Substitutions in a minibinder against an Idiomarina HPt domain-containing protein

The target is an HPt domain-containing protein from Idiomarina.

Target sequence: MNDSNPALIDFEQGLRHCDQQMHTYHAVLQAFCEQYADSVLFDHSAPDQAIIHELHSLKGLSATIGAQPLSTAAATLFHNWTTLDKSKRTNHLVDLQVHINAVIKQVNHYLTQNC

Starting binder sequence: SSRRRARRALLKAARYVKTRPDDDEESAREAEELLDYLGRELPGEPEVVSLVRGVRRAPPEERDSFIFGFFRILAFLAEREEEEERRRRRRRRR

The predicted pose of the binder on its target:
Amino acid sequence: MNDSNPALIDFEQGLRHCDQQMHTYHAVLQAFCEQYADSVLFDHSAPDQAIIHELHSLKGLSATIGAQPLSTAAATLFHNWTTLDKSKRTNHLVDLQVHINAVIKQVNHYLTQNC
Amino acid sequence: SSRRRARRALLKAARYVKTRPDDDEESAREAEELLDYLGRELPGEPEVVSLVRGVRRAPPEERDSFIFGFFRILAFLAEREEEEERRRRRRRRR
Repeated sequence: MNDSNPALIDFEQGLRHCDQQMHTYHAVLQAFCEQYADSVLFDHSAPDQAIIHELHSLKGLSATIGAQPLSTAAATLFHNWTTLDKSKRTNHLVDLQVHINAVIKQVNHYLTQNC
Repeated sequence: SSRRRARRALLKAARYVKTRPDDDEESAREAEELLDYLGRELPGEPEVVSLVRGVRRAPPEERDSFIFGFFRILAFLAEREEEEERRRRRRRRR
């Protein structure tokens, strides 16, 4: 029995967000991967506004696909960015990137099984 | 034509994502109005129809994040469509 599975994505929730339409959900999952597949999302030297905008985008896209833990992590940084100790900002972005990469791996696995 | 309406609607979503302040009640109201507009103007776009219906059925606590994610996807699609339109214009020159 696996009632505390450390799943990064609730695919049933994501599918509900897409009105139970598998073709729509697959398109949404592919769009997520295309947005985030190619390396570091956050230029650590970028202005605060650019980083906050990308955090808000990640929060929204993660929620859409059913990746609630990632959405929560992005939301926390989004709300706290300007008050966060600057010495800790890089570590938080690195941790977020690790989380994003793990989500992408699970999305790709899901798409392969359901193709 | 419906293609022209679809392009205009996608460009509105792209502009909303790029220019919006993130978190006040007027902005949320504008997002709901844009969502309704997209649902009316793009009945032949199954992904848009599905996402509009999904937003309408989402629990309230999920809805704010889901709406922004939806518009981000539409902005992404709009950018791809603009790139393809530019490519078609270059091919038509001979």

All structures and binding outcomes here are predictions from modeled interfaces, not measurements.

1. The binder with E47S+L51V is predicted to bind the target less avidly than the baseline, the best design so far. On binder helix 3, Glu47 rests against target Thr24, and Leu51 against Thr24 and Val28. The mutant cannot be placed reliably, perhaps because the shorter side chains fall short of this patch. The baseline is kept.

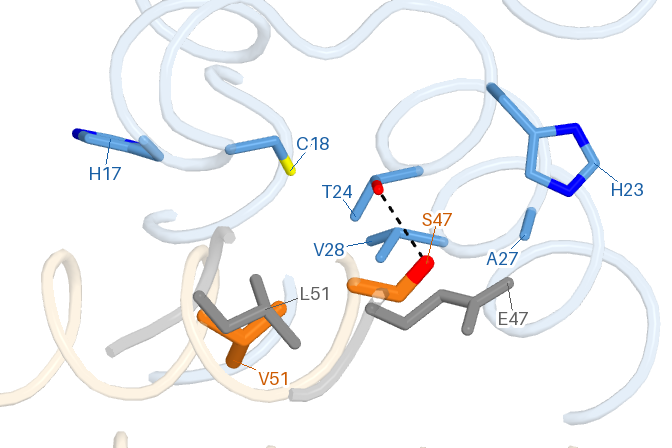
L51V+E47S near target Thr24 and Val28, with old side chains gray, new ones orange and target residues blue. Only one of the repeated predictions is pictured each time, with dashes for its possible hydrogen bonds; the text goes by what most predictions agree on, which may be fewer bonds.

2. D22K+F66K weakens predicted binding. The binder's loop residue Asp22 only grazes target His56, whereas Phe66, on helix 4, lies against target His17 and Thr64. No dependable complex emerges. Burying a lysine in place of the ring may be costly, although the charge reversal at 22 could also contribute. Neither is kept.

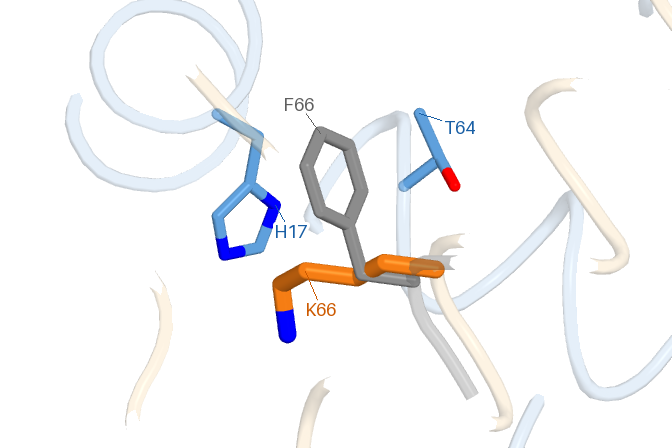
F66K beside target His17 and Thr64.

3. Relative to the baseline, R53E+R72M is expected to make a much poorer binder. Binder Arg53 forms a salt bridge with target Asp19, while Arg72 forms one with target Glu54 and lies along Ser57 and Leu61. The mutant's placement is uncertain, but glutamate would likely repel Asp19, and methionine cannot form a salt bridge. Both arginines stay.

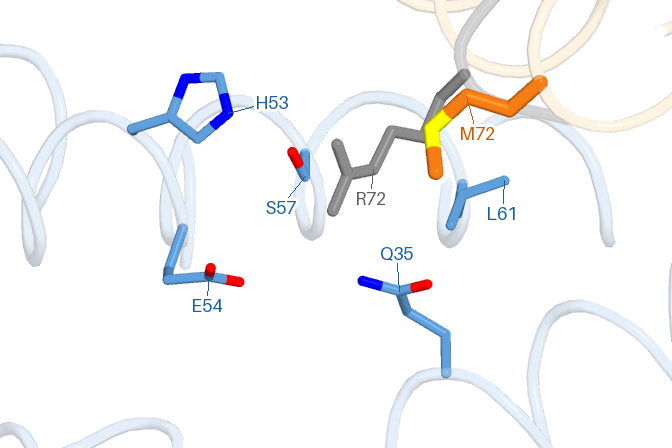
R72M among target Glu54, Ser57 and Leu61.

4. Here R57G is examined, and predicted binding is essentially unaffected. Binder Arg57, on helix 3, also pairs with target Asp19, and glycine makes no lasting contact. This bridge seems dispensable, possibly because Arg53 already engages the same carboxylate. The baseline stands.

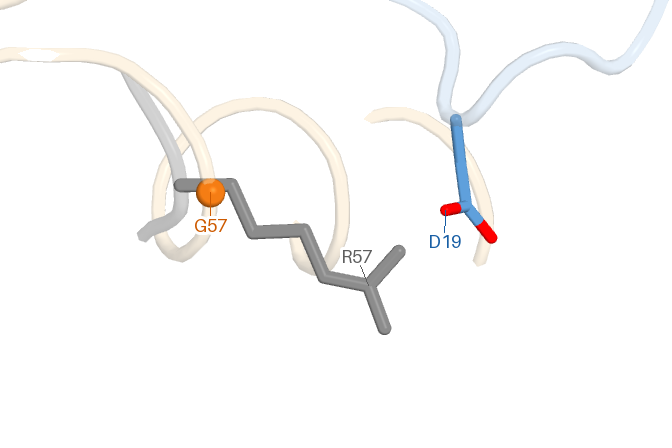
R57G near target Asp19.

5. In the G69H mutant, the binder's modeled hold on the target is weaker. Binder Gly69, on helix 4, just brushes target Gly60, Leu61 and Thr64. Histidine yields no trustworthy binding arrangement, suggesting that the helices approach too closely here to admit a ring. Glycine stays.

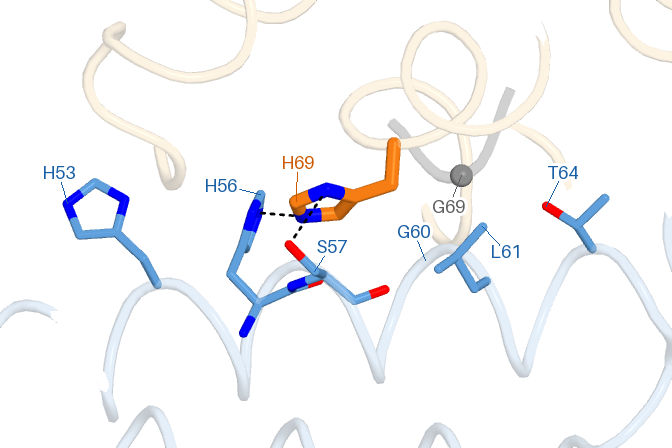
G69H facing target Gly60, Leu61 and Thr64.

6. R53F+F68G renders the binder less potent at binding in the prediction. It removes the charge that binder Arg53 offers target Asp19, along with the Phe68 ring that covers target His56 and Ser57. Glycine may also loosen helix 4. The complex is poorly defined, and the effects cannot be separated. Neither is kept.

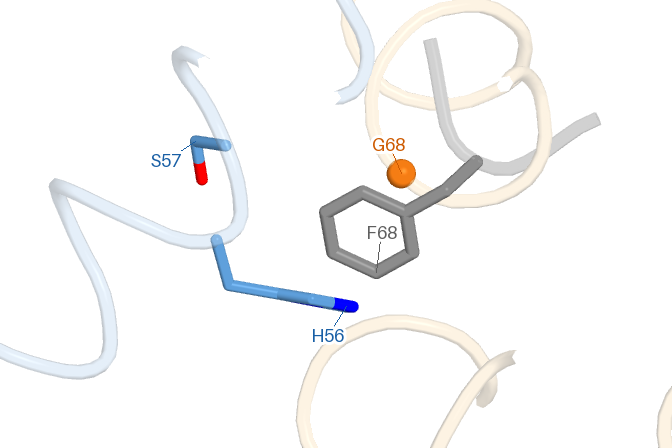
F68G beside target His56 and Ser57.

7. The binder with G69P should bind far less avidly than the baseline, according to the model. No reliable docking is found. Proline adds bulk where binder Gly69 skims target Gly60, Leu61 and Thr64, and it lacks the amide hydrogen that a helix needs, so crowding and distortion are both plausible. Glycine again stays.

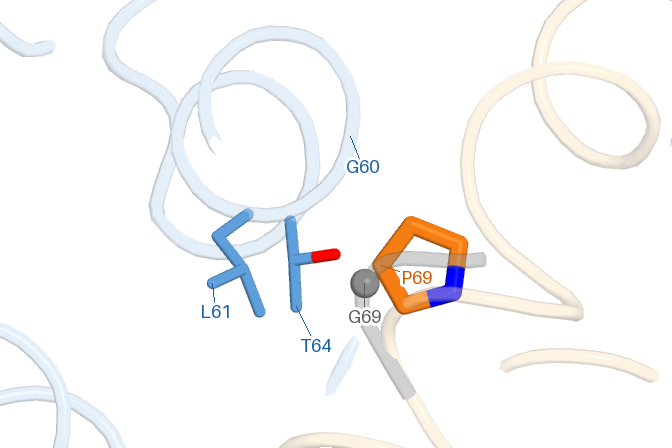
G69P facing target Gly60, Leu61 and Thr64.

8. F68R+I73L greatly weakens predicted binding and is discarded. Binder Phe68 sits on target His56 and Ser57, and Ile73 on the nonpolar Val28 and Leu61. Arginine brings a long cation to the first site, and leucine shifts the branching at the second. Either might spoil the fit, but the model is too uncertain to say which.

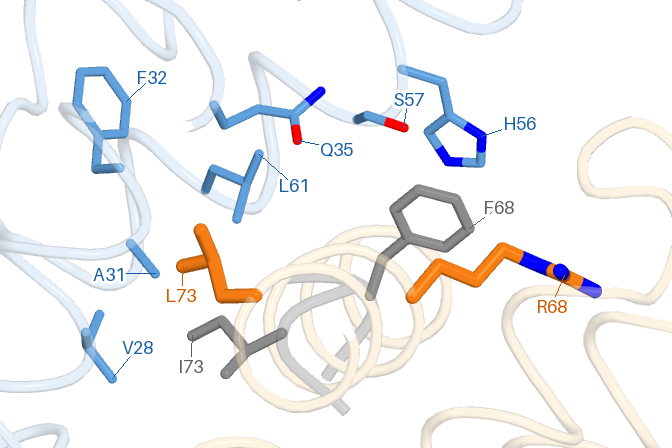
I73L+F68R near target Val28, Leu61, His56 and Ser57.

9. Relative to the baseline, D22P+R91P makes a better predicted binder. Where binder Asp22 scarcely reached target His56, Pro22 nestles against His53, His56 and Phe78. Binder Lys18 and Arg20 gain backbone hydrogen bonds to target His53, and Arg57 gains a hydrogen bond to the target's Arg16 backbone, while Phe68 leaves target Ser57. Binder position 91 makes no persistent contact before or after. A stiffer, less polar loop at 22 is thus the likelier cause, though it is not tested alone. Both are carried forward.

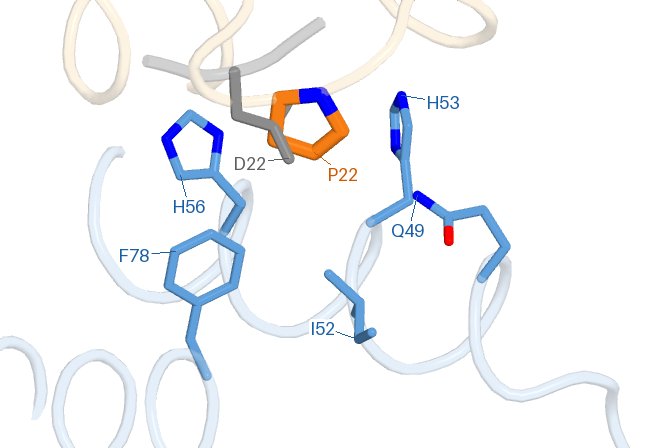
D22P beside target His53, His56 and Phe78.

10. Here L51F+F68D is examined, and predicted binding is enhanced. In the current baseline, binder Leu51 only skirts target Cys18, Thr24 and Val28, whereas the larger Phe51 settles onto Thr24 and Val28. Binder Asp68 keeps the contact that Phe68 had with target His56 and adds a hydrogen bond to it. The backbone bond from binder Lys18 to target His53 is lost. Fuller packing, the new polar partner or both may account for the gain, and both substitutions join the baseline.

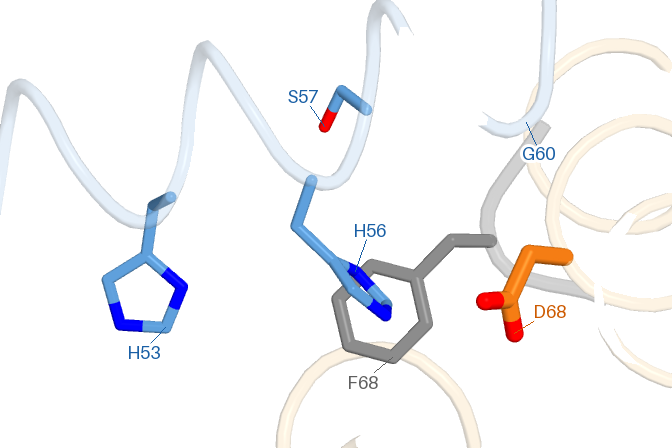
F68D beside target His56 and Ser57.

11. In the E62N mutant, the binder's computed hold is about the same. Binder Glu62, on helix 4, hydrogen-bonds to target Gln13 and His17 in the starting design but has no consistent partner in this baseline. Asn62 makes only glancing contact with target Lys59, so little seems lost or gained. Glu62 stays.

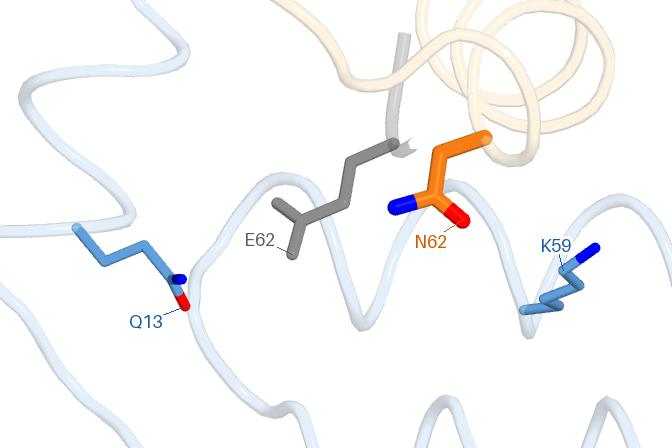
E62N near target Gln13 and Lys59.

12. F66L renders the binder more potent at binding in the prediction, and is adopted. Binder Leu66 lies against target His17 and Ala63, just as Phe66 does in the baseline, so the contacts do not explain the gain. Leucine may simply fit better or stabilize the helix while keeping the site nonpolar.

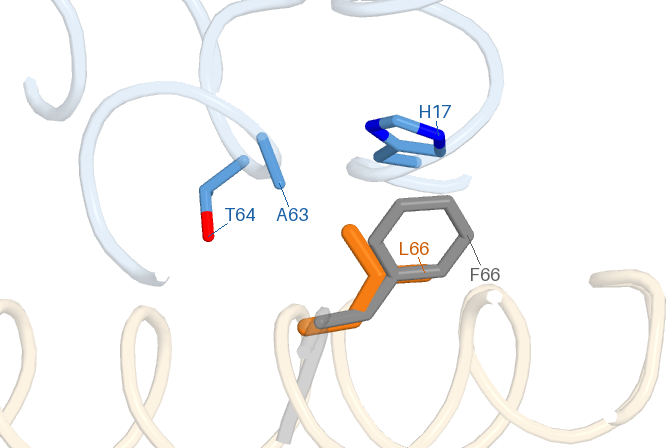
F66L beside target His17, Ala63 and Thr64.

13. The binder with G69H+I73N is expected to bind far less avidly than the baseline. Histidine again occupies the close approach at binder position 69, and a polar amide replaces Ile73 against target Val28, Ala31 and Leu61. The mutant has no well-defined placement. G69H is unfavorable alone in an earlier baseline, and burying asparagine probably adds to the cost. Neither is kept.

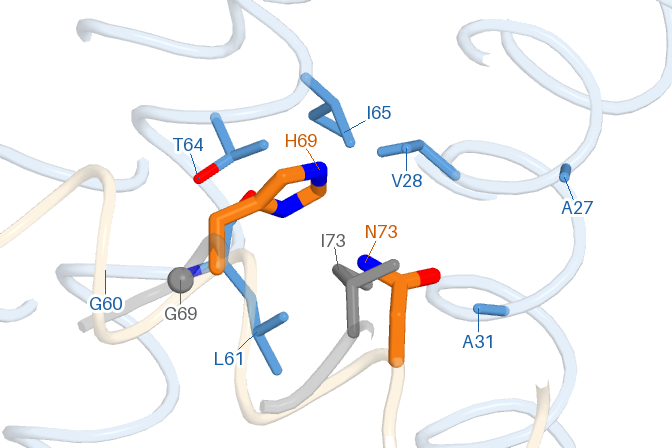
I73N+G69H, laid onto the earlier design's pose, near target Val28, Ala31, Gly60 and Leu61.

14. P22Y+L66A sharply weakens predicted binding. The binder gives up the compact Pro22 ring against target His56 and Phe78, and most of the Leu66 side chain against target His17 and Ala63. The complex cannot be modeled with confidence. A looser loop, an oversized tyrosine or a gap left by alanine could be responsible. The baseline stands.

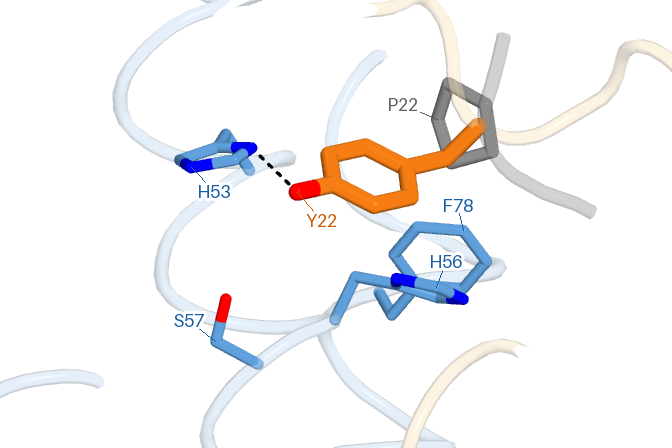
P22Y near target His53, His56 and Phe78.

15. Relative to the baseline, P22L+G69Y makes a far poorer predicted binder, with no convincing bound arrangement. Leucine remains nonpolar beside target His56 and Phe78 but lacks proline's backbone constraint. Tyrosine at binder position 69 likely collides with target Gly60, Leu61 and Thr64, in keeping with the other replacements of this glycine. Neither is kept.

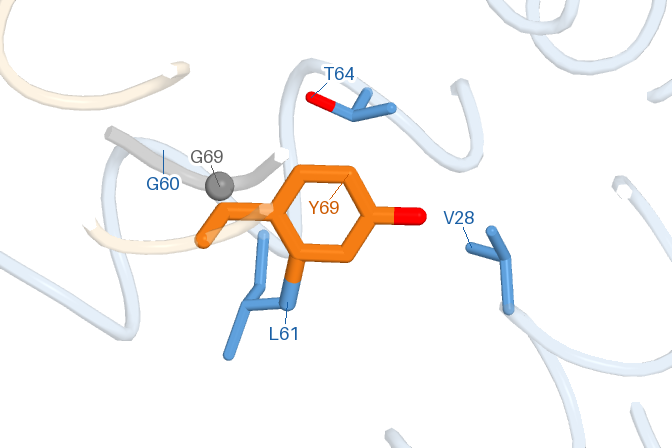
G69Y facing target Gly60, Leu61 and Thr64.

16. Here S65D is examined, and predicted binding is enhanced. Binder Ser65, on helix 4, lightly contacts target Lys59, Gly60, Ala63 and Thr64. Asp65 presses against Lys59 and Ala63 and forms a salt bridge with Lys59, which probably explains the gain. Binder Asp23 also acquires a backbone hydrogen bond to target His56, while Leu66 loses contact with target Ala63. S65D joins the baseline.

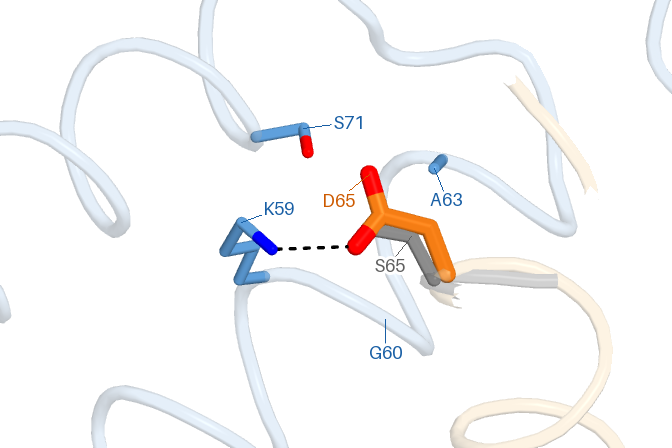
S65D beside target Lys59 and Ala63.

17. In the F51W mutant, the binder's modeled hold is much weaker. Binder Trp51 keeps target Thr24 but loses Val28. Elsewhere, binder Asp23 loses its backbone bond to target His56, Asp68 no longer packs against His56, and Arg72 loses a hydrogen bond to target Gln35 while coming to rest on Ser57. The indole appears too large and may shift the whole binder. Phe51 stays.

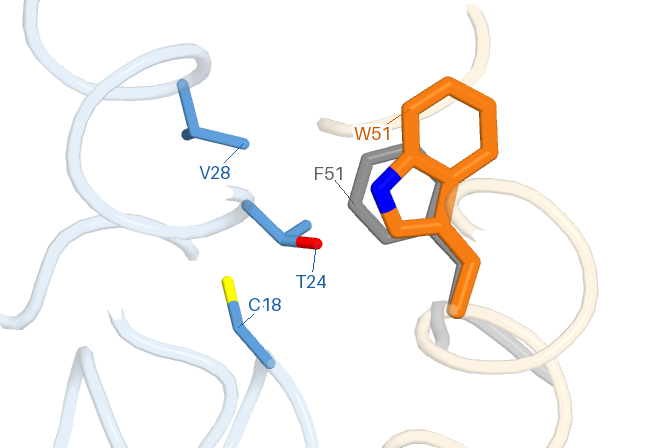
F51W near target Cys18, Thr24 and Val28.

The best design is mutant 16, which carries D22P+L51F+S65D+F66L+F68D+R91P. It has a confidently modeled interface and is predicted to bind far better than the starting design.

Final binder sequence: SSRRRARRALLKAARYVKTRPPDDEESAREAEELLDYLGRELPGEPEVVSFVRGVRRAPPEERDDLIDGFFRILAFLAEREEEEERRRRRPRRR

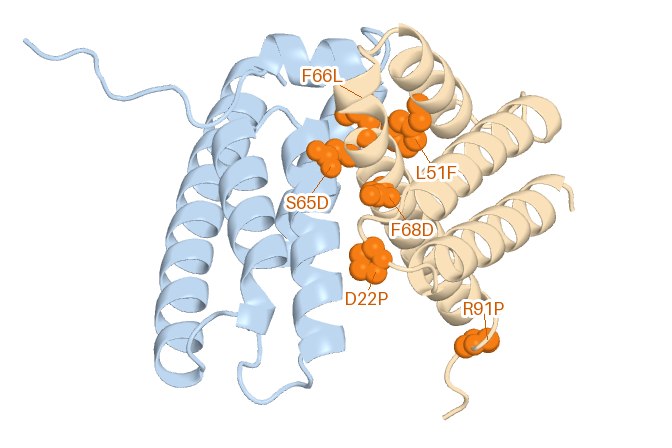
The final complex, with the target pale blue, the binder pale orange and side chains that differ from the start as orange spheres.

The predictions favor a binder whose helices 3 and 4 cover the target's nonpolar surface with closely sized side chains. Binder Phe51 suits target Thr24 and Val28, Ile73 suits Val28, Ala31 and Leu61, and Leu66 suits His17 and Thr64. Binder Gly69 seems to let the helices approach closely, and loop residue Pro22 fits against target His53, His56 and Phe78. Binder Phe70, on target His17 and Thr64, and Phe76, on target Ala31, Glu34 and Gln35, also contribute contacts but are never varied.

Around this core, the predictions favor complementary polar groups: binder Asp65 for target Lys59, Asp68 for His56, Arg53 for Asp19, Arg72 for Glu54 and the untested Arg80 for Glu34. Binder Arg57 and Glu62 each tolerate the one replacement tried. The clearest things to avoid are bulk or proline at binder position 69 and tryptophan at 51. On the weaker evidence of paired substitutions, the predictions also disfavor removing Arg53, Arg72 or Pro22, placing lysine or alanine at 66, arginine or glycine at 68, and leucine or asparagine at 73.